Engineer: The target is a YecA family protein from Pseudomonadota, possibly just one domain of it: MFDDANGPKLIYSKYGGPIEEDGITVEVRIYRLETSNEWTLEVVDDTGTSTVWEGTFSSDREAFIEFKLTVEEEGMVTFLNDPLDSEVAPVVRH

The starting binder is an antibody Fv: VH: QVQLQQSAAELARPGASVKMSCKASGYSLRKNAAHWIKQRPGQGLEWIGYIRAYNGKTEYNQKFRDKTTLTADKSSSTAYMQLSSLTSEDSAVYYCARLFTIGRKGSYWGQGTLVTVSA VL: QAVVTQESALTTSPGETVTLTCRSSTGAITYDNYLNWVQEKPDHLFTGLIGGISNRYPGVPARFSGSLIGDKAALTITGAQTEDEAIYFCALRYNSGVVFGGGTKLTVL

How does it sit?

Analyst: All structures and binding changes here are computed, not measured. H: and L: mark the heavy and light chains, each numbered sequentially, and target residues have no prefix.

The Fv lies along an acidic helix. H:His35 and L:Arg93 hold Glu73, L:Tyr34 hydrogen-bonds to Glu66 and rests against Leu69, and H:Arg104 and H:Lys105 pair with Glu74. Beyond the helix, H:Arg30 and H:Lys31 form salt bridges with Asp82 and Asp85.

Engineer: What do H:Tyr54Ser and H:Ile102Pro do together?

Analyst: The modelled interaction gets stronger, making this variant the current lead. In CDR-H2, serine gives up most of the tyrosine's contact with Val77. In CDR-H3, position 102 moves from Glu66 to Leu69 and Thr70. That plausibly suits a nonpolar ring, and proline may also stiffen the loop, but neither mutation is tested alone.

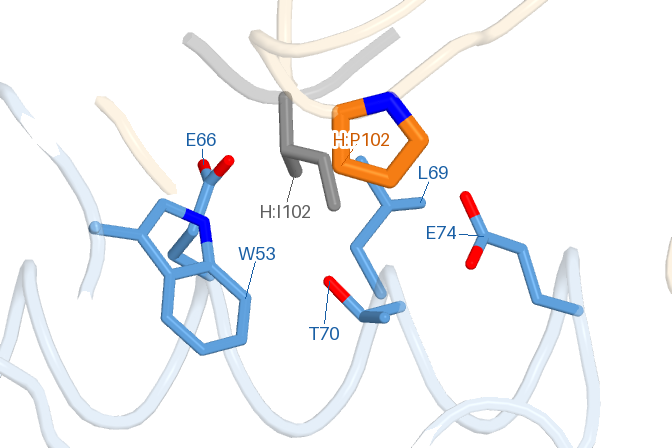
H:Ile102Pro near Glu66, Leu69 and Thr70, with the old side chain gray, the new one orange and target residues blue. Throughout, dashed lines are the polar contacts of just the one model drawn; the text counts only contacts that most of the models share.

Engineer: What about H:Lys105Arg?

Analyst: It ranks about level with the current lead, so lysine stays. Arginine keeps the Glu74 salt bridge and adds one to Asp85, but also approaches the target's positive Arg93. The attraction and repulsion may cancel.

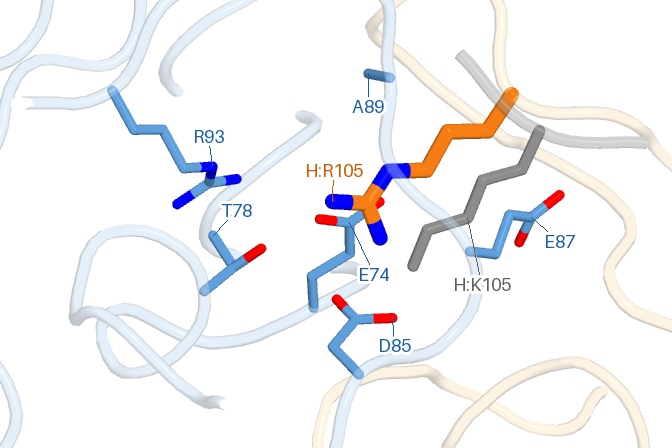
H:Lys105Arg with Glu74, Asp85 and Arg93 of the target.

Engineer: How about H:Asn32His, H:Phe100Leu, H:Thr101Ser and L:Tyr31Glu?

Analyst: Predicted affinity increases, and all four are carried forward. The pose shifts. H:His32 hydrogen-bonds to Glu74, which asparagine only grazed, and H:Leu100 fits against Leu69 and Glu73, where phenylalanine made little contact. H:Ser101 merely brushes Glu74.

L:Glu31 trades the tyrosine's contacts with Ile65 and Glu66 for a hydrogen bond to Ser59 and a salt bridge to Arg61, despite the like charge of nearby Glu62. The credit belongs to the set.

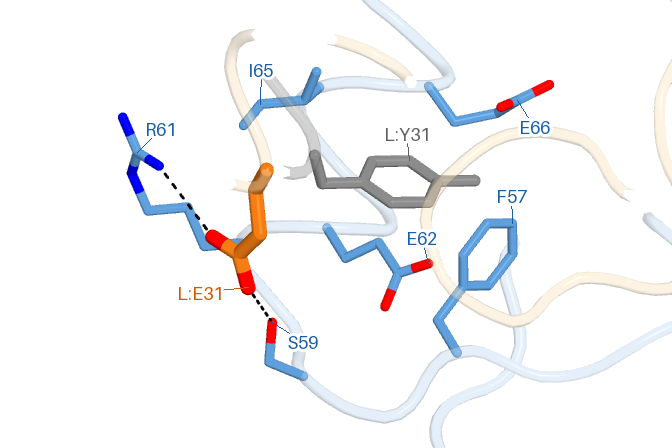
L:Tyr31Glu beside Ser59, Arg61, Glu62, Ile65 and Glu66.

Engineer: And H:Arg104Thr, in CDR-H3?

Analyst: The calculation favors it, and it becomes the current lead. Arginine lay against Thr51 and Trp53 and hydrogen-bonded to Thr78, whereas threonine hardly reaches the target. However, the backbones of H:Ala33 and H:Gly106 gain hydrogen bonds to Glu74 and Glu87. Removing a long side chain may let the surrounding loops settle better.

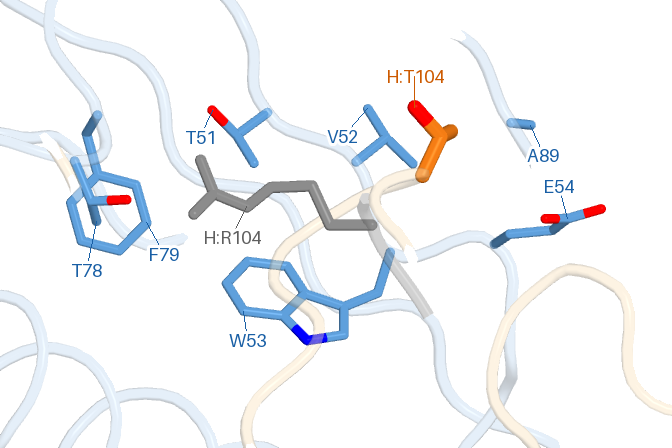
H:Arg104Thr among Thr51, Trp53, Glu54 and Thr78.

Engineer: What happens with H:Lys31Asn, H:Gly103Val, L:Asn33Tyr and L:Ser54Tyr?

Analyst: The modelled interaction gets much weaker, so the set is dropped. The Fv adopts a different pose. H:Asn31 lacks the lysine's Asp85 salt bridge and its bonds to Thr78 and Leu80. H:Val103 bonds to Glu66 in place of glycine's backbone pairing with Glu54. L:Tyr54 leans on Arg61, losing serine's hydrogen bonds to Ser58 and Glu62, and L:Tyr33 finds no stable partner. Any of those losses could contribute.

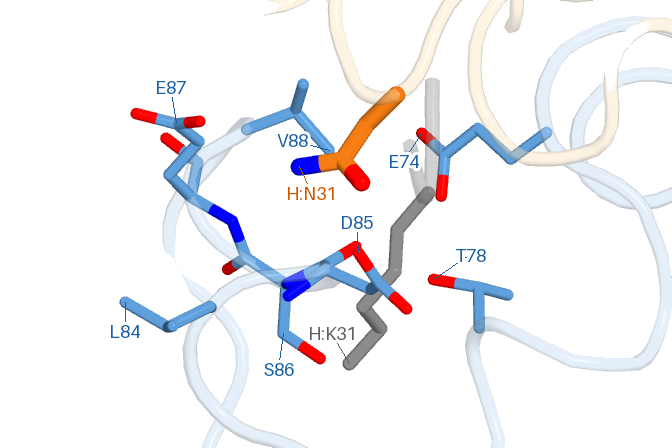
H:Lys31Asn with Glu74, Thr78 and Asp85.

Engineer: What if H:Lys105Arg is paired with L:Gly97Leu?

Analyst: Predicted affinity is essentially unchanged, and neither is kept. In this setting arginine exchanges lysine's Asp85 salt bridge for hydrogen bonds to Thr78, apparently an even trade. Position 97 in CDR-L3 stays clear of the target.

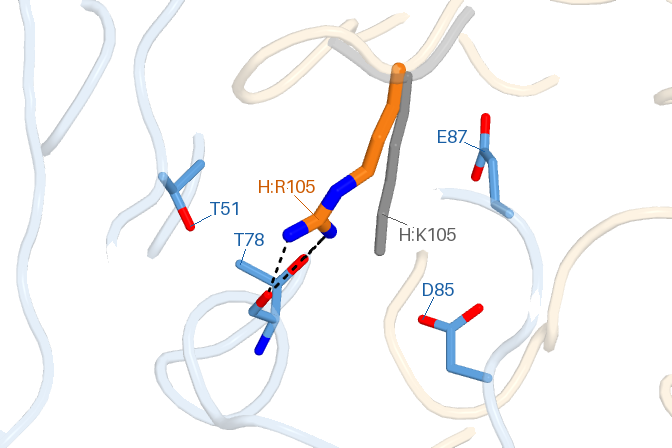
H:Lys105Arg near Thr78, Asp85 and Glu87.

Engineer: Does H:Leu29Phe change anything?

Analyst: The ranking hardly moves, so leucine remains. Neither side chain engages the target from this CDR-H1 position. Neighboring H:Ser28 gains a hydrogen bond to Asp82, while L:Gly59 loses its backbone bond to the target's Arg93.

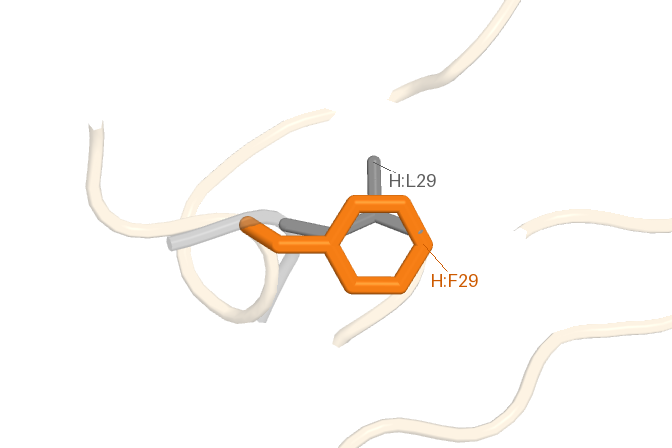
H:Leu29Phe, with no target residue close enough to draw.

Engineer: And L:Asn95Ser?

Analyst: The calculation is indifferent, and the current lead stands. Neither residue makes lasting contact from this spot in CDR-L3, and the scattered gains and losses elsewhere seem to balance.

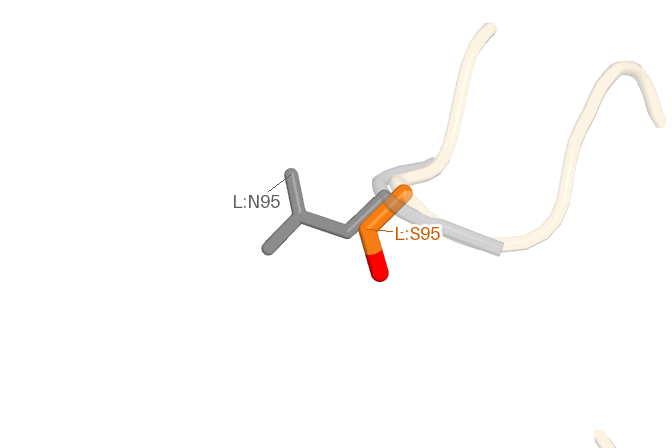
L:Asn95Ser, with no target residue near enough to show.

Engineer: How do H:Leu100Ala and L:Ile53Thr fare?

Analyst: They rank lower and are discarded. Alanine still meets Glu74 but no longer reaches Leu69 or Glu73. In CDR-L2, threonine keeps the backbone hydrogen bond to Glu62 but loses isoleucine's packing there. Both remove nonpolar surface from the interface, a likely cost that cannot be divided between them.

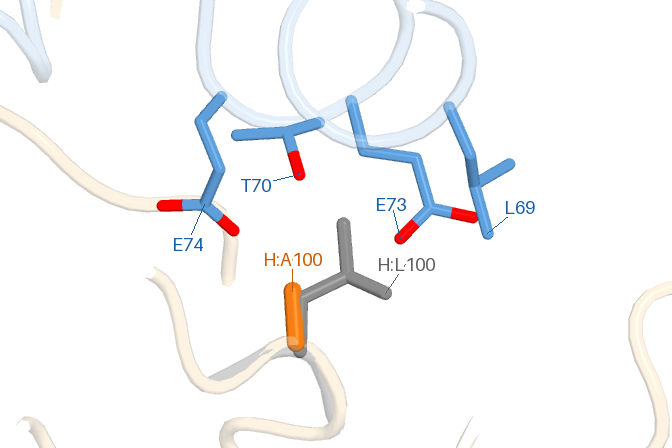
H:Leu100Ala facing Leu69, Thr70, Glu73 and Glu74.

Engineer: What about H:Arg30Leu with H:Ser54Lys?

Analyst: Predicted affinity decreases sharply, so the current lead holds. Leucine cannot replace the salt bridge to Asp82, and lysine, like serine, only skims Val77. The pose shifts, and contacts with Thr78 and Glu87 go too. The missing charge pair is a plausible cause, though it isn't isolated.

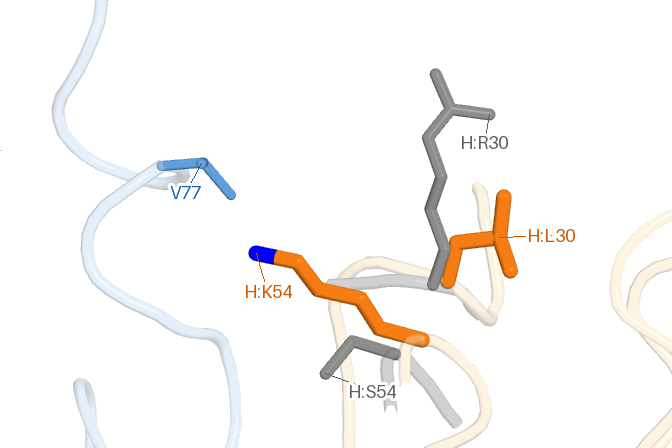
H:Arg30Leu and H:Ser54Lys with Val77, the old binder laid onto the new pose.

Engineer: Take H:Arg30Tyr, H:Thr104Gln, L:Ser54Asp and L:Asn55Leu together.

Analyst: That set is strongly disfavored by the calculation and is not adopted. The Asp82 salt bridge disappears again. L:Asp54 bonds to Ser58 but puts a negative charge beside Glu62, formerly serine's hydrogen-bond partner. L:Leu55 covers Gly55 and Phe57 much as asparagine did. H:Gln104 gains contacts with Trp53 and Gly55, while adjacent H:Gly103 loses its bond to Glu54. The two charge changes are reasonable suspects.

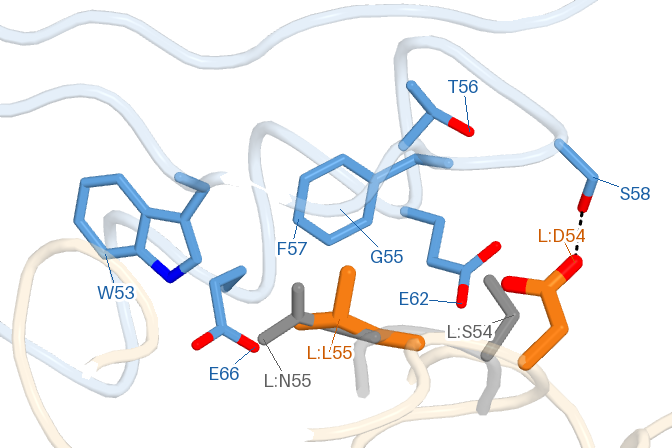
L:Asn55Leu and L:Ser54Asp near Gly55, Phe57, Ser58 and Glu62.

Engineer: What comes of H:Tyr50His, H:Leu100Ile, L:Tyr34Trp and L:Ile53Asn?

Analyst: The variant ranks far lower, and none is retained. All four loosen contact with the helix. H:His50 loses the tyrosine's bond to the Glu72 backbone, and H:Ile100 loses Leu69 and Glu73, perhaps because it branches closer to the backbone. L:Trp34 keeps Leu69 but not Ile65 or the Glu66 hydrogen bond, and L:Asn53 scarcely meets Glu62.

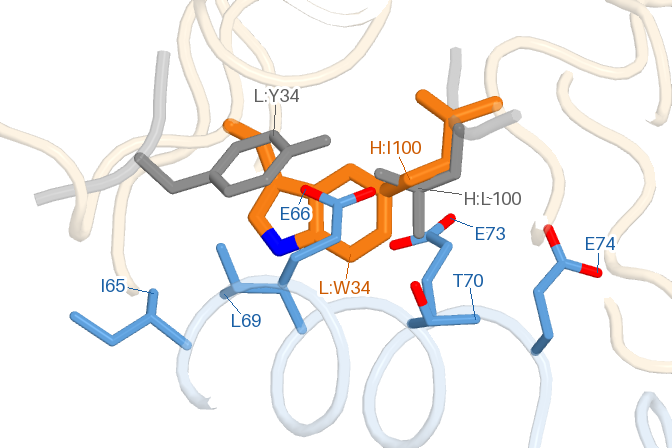
H:Leu100Ile and L:Tyr34Trp along Ile65, Glu66, Leu69, Glu73 and Glu74.

Engineer: And H:Gly26Leu alone?

Analyst: The modelled interaction is about as strong as before, so glycine stays. At this edge of CDR-H1, glycine brushes Glu87 and leucine brushes Val88. H:Val2 and H:Tyr27 come away from Glu87, while H:Arg98 gains a salt bridge to Glu74, possibly compensating.

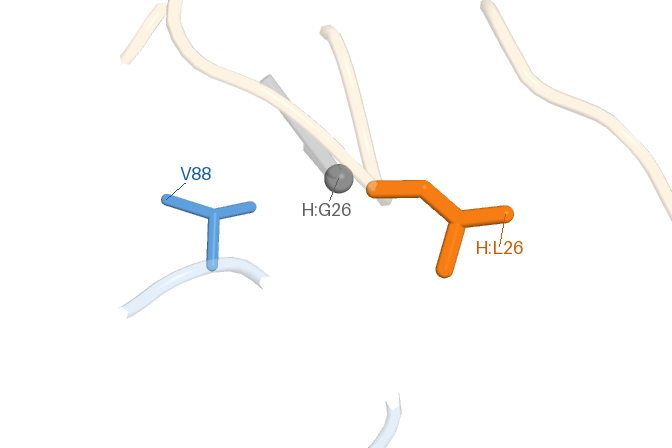
H:Gly26Leu next to Val88.

Engineer: How about H:Tyr27Leu with L:Gly51Asn?

Analyst: Predicted affinity decreases, and the pair is set aside. Leucine loses the aromatic ring's contact with Glu87. The framework asparagine adds a hydrogen bond to Glu66, which glycine hardly reached, but H:Ala33 and H:Lys57 lose theirs to Glu74 and Glu72. One new bond evidently need not improve the whole interface.

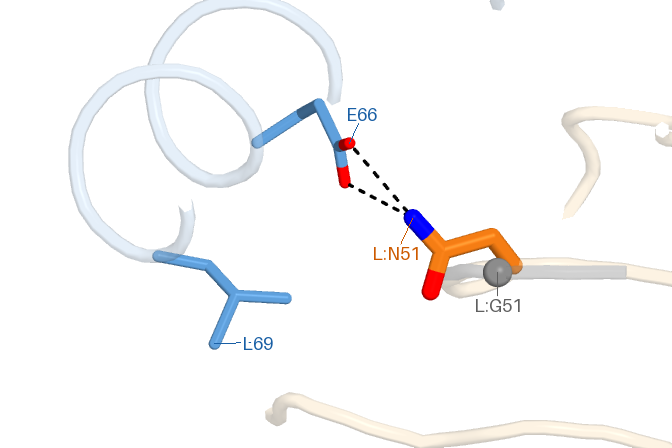
L:Gly51Asn beside Glu66 and Leu69.

Engineer: What does H:Ser101Trp do?

Analyst: The modelled interaction becomes far weaker, so serine is kept. Both residues make only glancing contact with Trp53, which explains little. H:Val2, H:Tyr27 and H:Arg98 all lose Glu87. The bulky ring may disturb CDR-H3, but that is an inference.

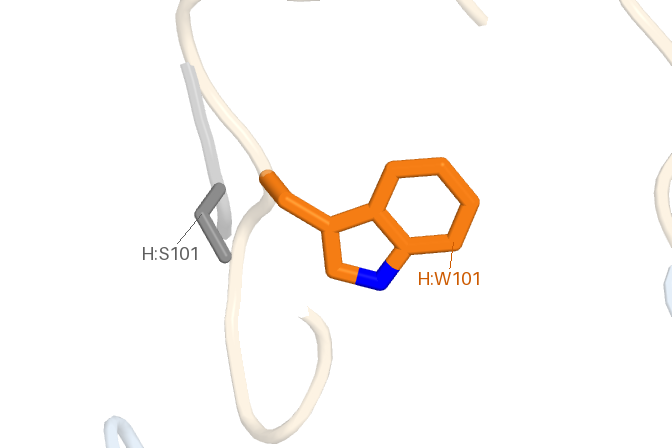
H:Ser101Trp, with no target residue within drawing range.

Engineer: And H:Ser101Asn with L:Tyr34His?

Analyst: They rank about the same as the current lead, which stays in place. H:Asn101 makes a backbone hydrogen bond to Trp53. L:His34 lets go of Ile65 but preserves the Glu66 bond and Leu69 contact, apparently covering much of tyrosine's role. The same three Glu87 contacts vanish here, so their loss alone is unlikely to explain the H:Ser101Trp result.

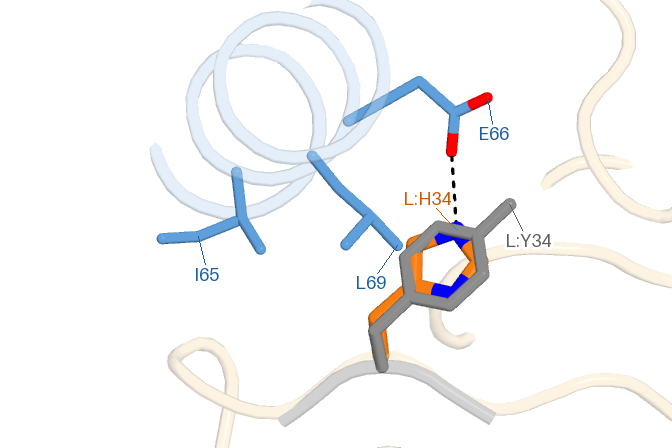
L:Tyr34His against Ile65, Glu66 and Leu69.

Engineer: What about H:Tyr50Glu, H:Gly106Val, L:Tyr34Arg and L:Ser54Gly?

Analyst: The calculation disfavors them heavily, and they are dropped. No reliable pose emerges, so the new contacts are unknown. The original residues hydrogen-bonded to Glu72, Glu87, Glu66, and Ser58 and Glu62, respectively. A glutamate facing the acidic helix could be repelled, and glycine lacks serine's hydroxyl, but these explanations are tentative.

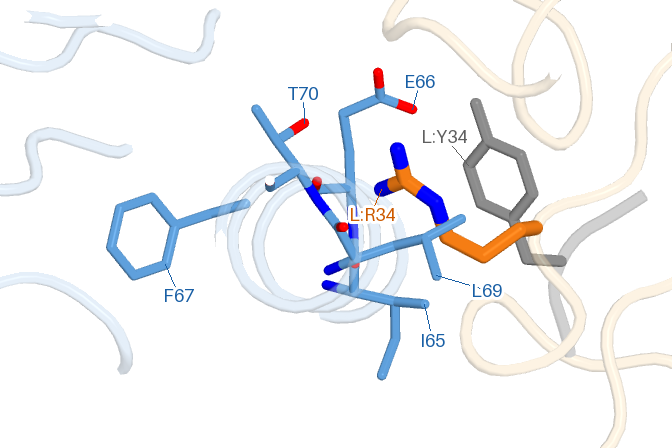
L:Tyr34Arg near Ile65, Glu66 and Leu69, the variant laid onto the earlier design's pose.

Engineer: Which design comes out best overall?

Analyst: The one carrying H:Asn32His, H:Tyr54Ser, H:Phe100Leu, H:Thr101Ser, H:Ile102Pro, H:Arg104Thr and L:Tyr31Glu. It ranks far higher than the start, and its interface is predicted with confidence: VH: QVQLQQSAAELARPGASVKMSCKASGYSLRKHAAHWIKQRPGQGLEWIGYIRASNGKTEYNQKFRDKTTLTADKSSSTAYMQLSSLTSEDSAVYYCARLLSPGTKGSYWGQGTLVTVSA VL: QAVVTQESALTTSPGETVTLTCRSSTGAITEDNYLNWVQEKPDHLFTGLIGGISNRYPGVPARFSGSLIGDKAALTITGAQTEDEAIYFCALRYNSGVVFGGGTKLTVL

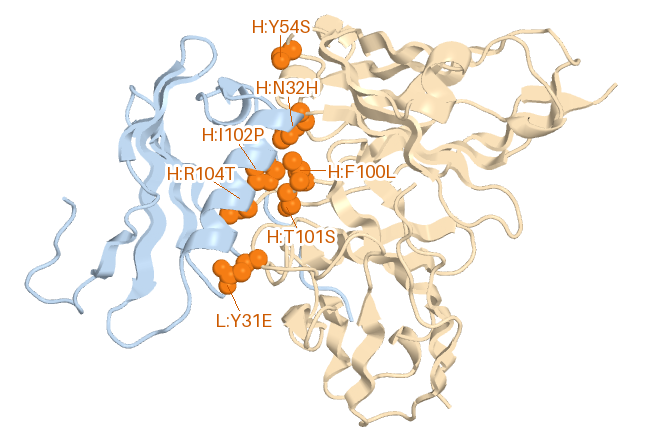
The final complex, with the target pale blue, the binder pale orange and side chains that differ from the start as orange spheres.

Engineer: So what does this target want from a binder?

Analyst: The predictions favor hydrogen-bond donors along the acidic helix: L:Ser54 at Glu62, tyrosine or perhaps histidine at L:34 for Glu66, H:Tyr50 at the Glu72 backbone, H:His35 and L:Arg93 at Glu73, and H:His32 at Glu74. Moderate nonpolar side chains fill in, with H:Leu100 on Leu69, H:Pro102 on Trp53 and Thr70, and L:Ile53 against Glu62.

Charges suit specific partners. H:Arg30, H:Lys31 and H:Arg98 meet Asp82, Asp85 and Glu87, H:105 accepts lysine or arginine, and L:Glu31 and L:Asp32 sit by Arg61. Positive charge is not favored everywhere, since threonine outranks arginine at H:104.

The clearest thing to avoid is tryptophan at H:101, where small polar residues fit. Variants that remove the CDR-H1 salt bridges, replace L:Ser54 or H:Tyr50, or put alanine or isoleucine at H:100 also rank lower, though always alongside other mutations. Changes at the fringe or away from the interface, at H:26, H:29, L:95 and L:97, bring no predicted gain.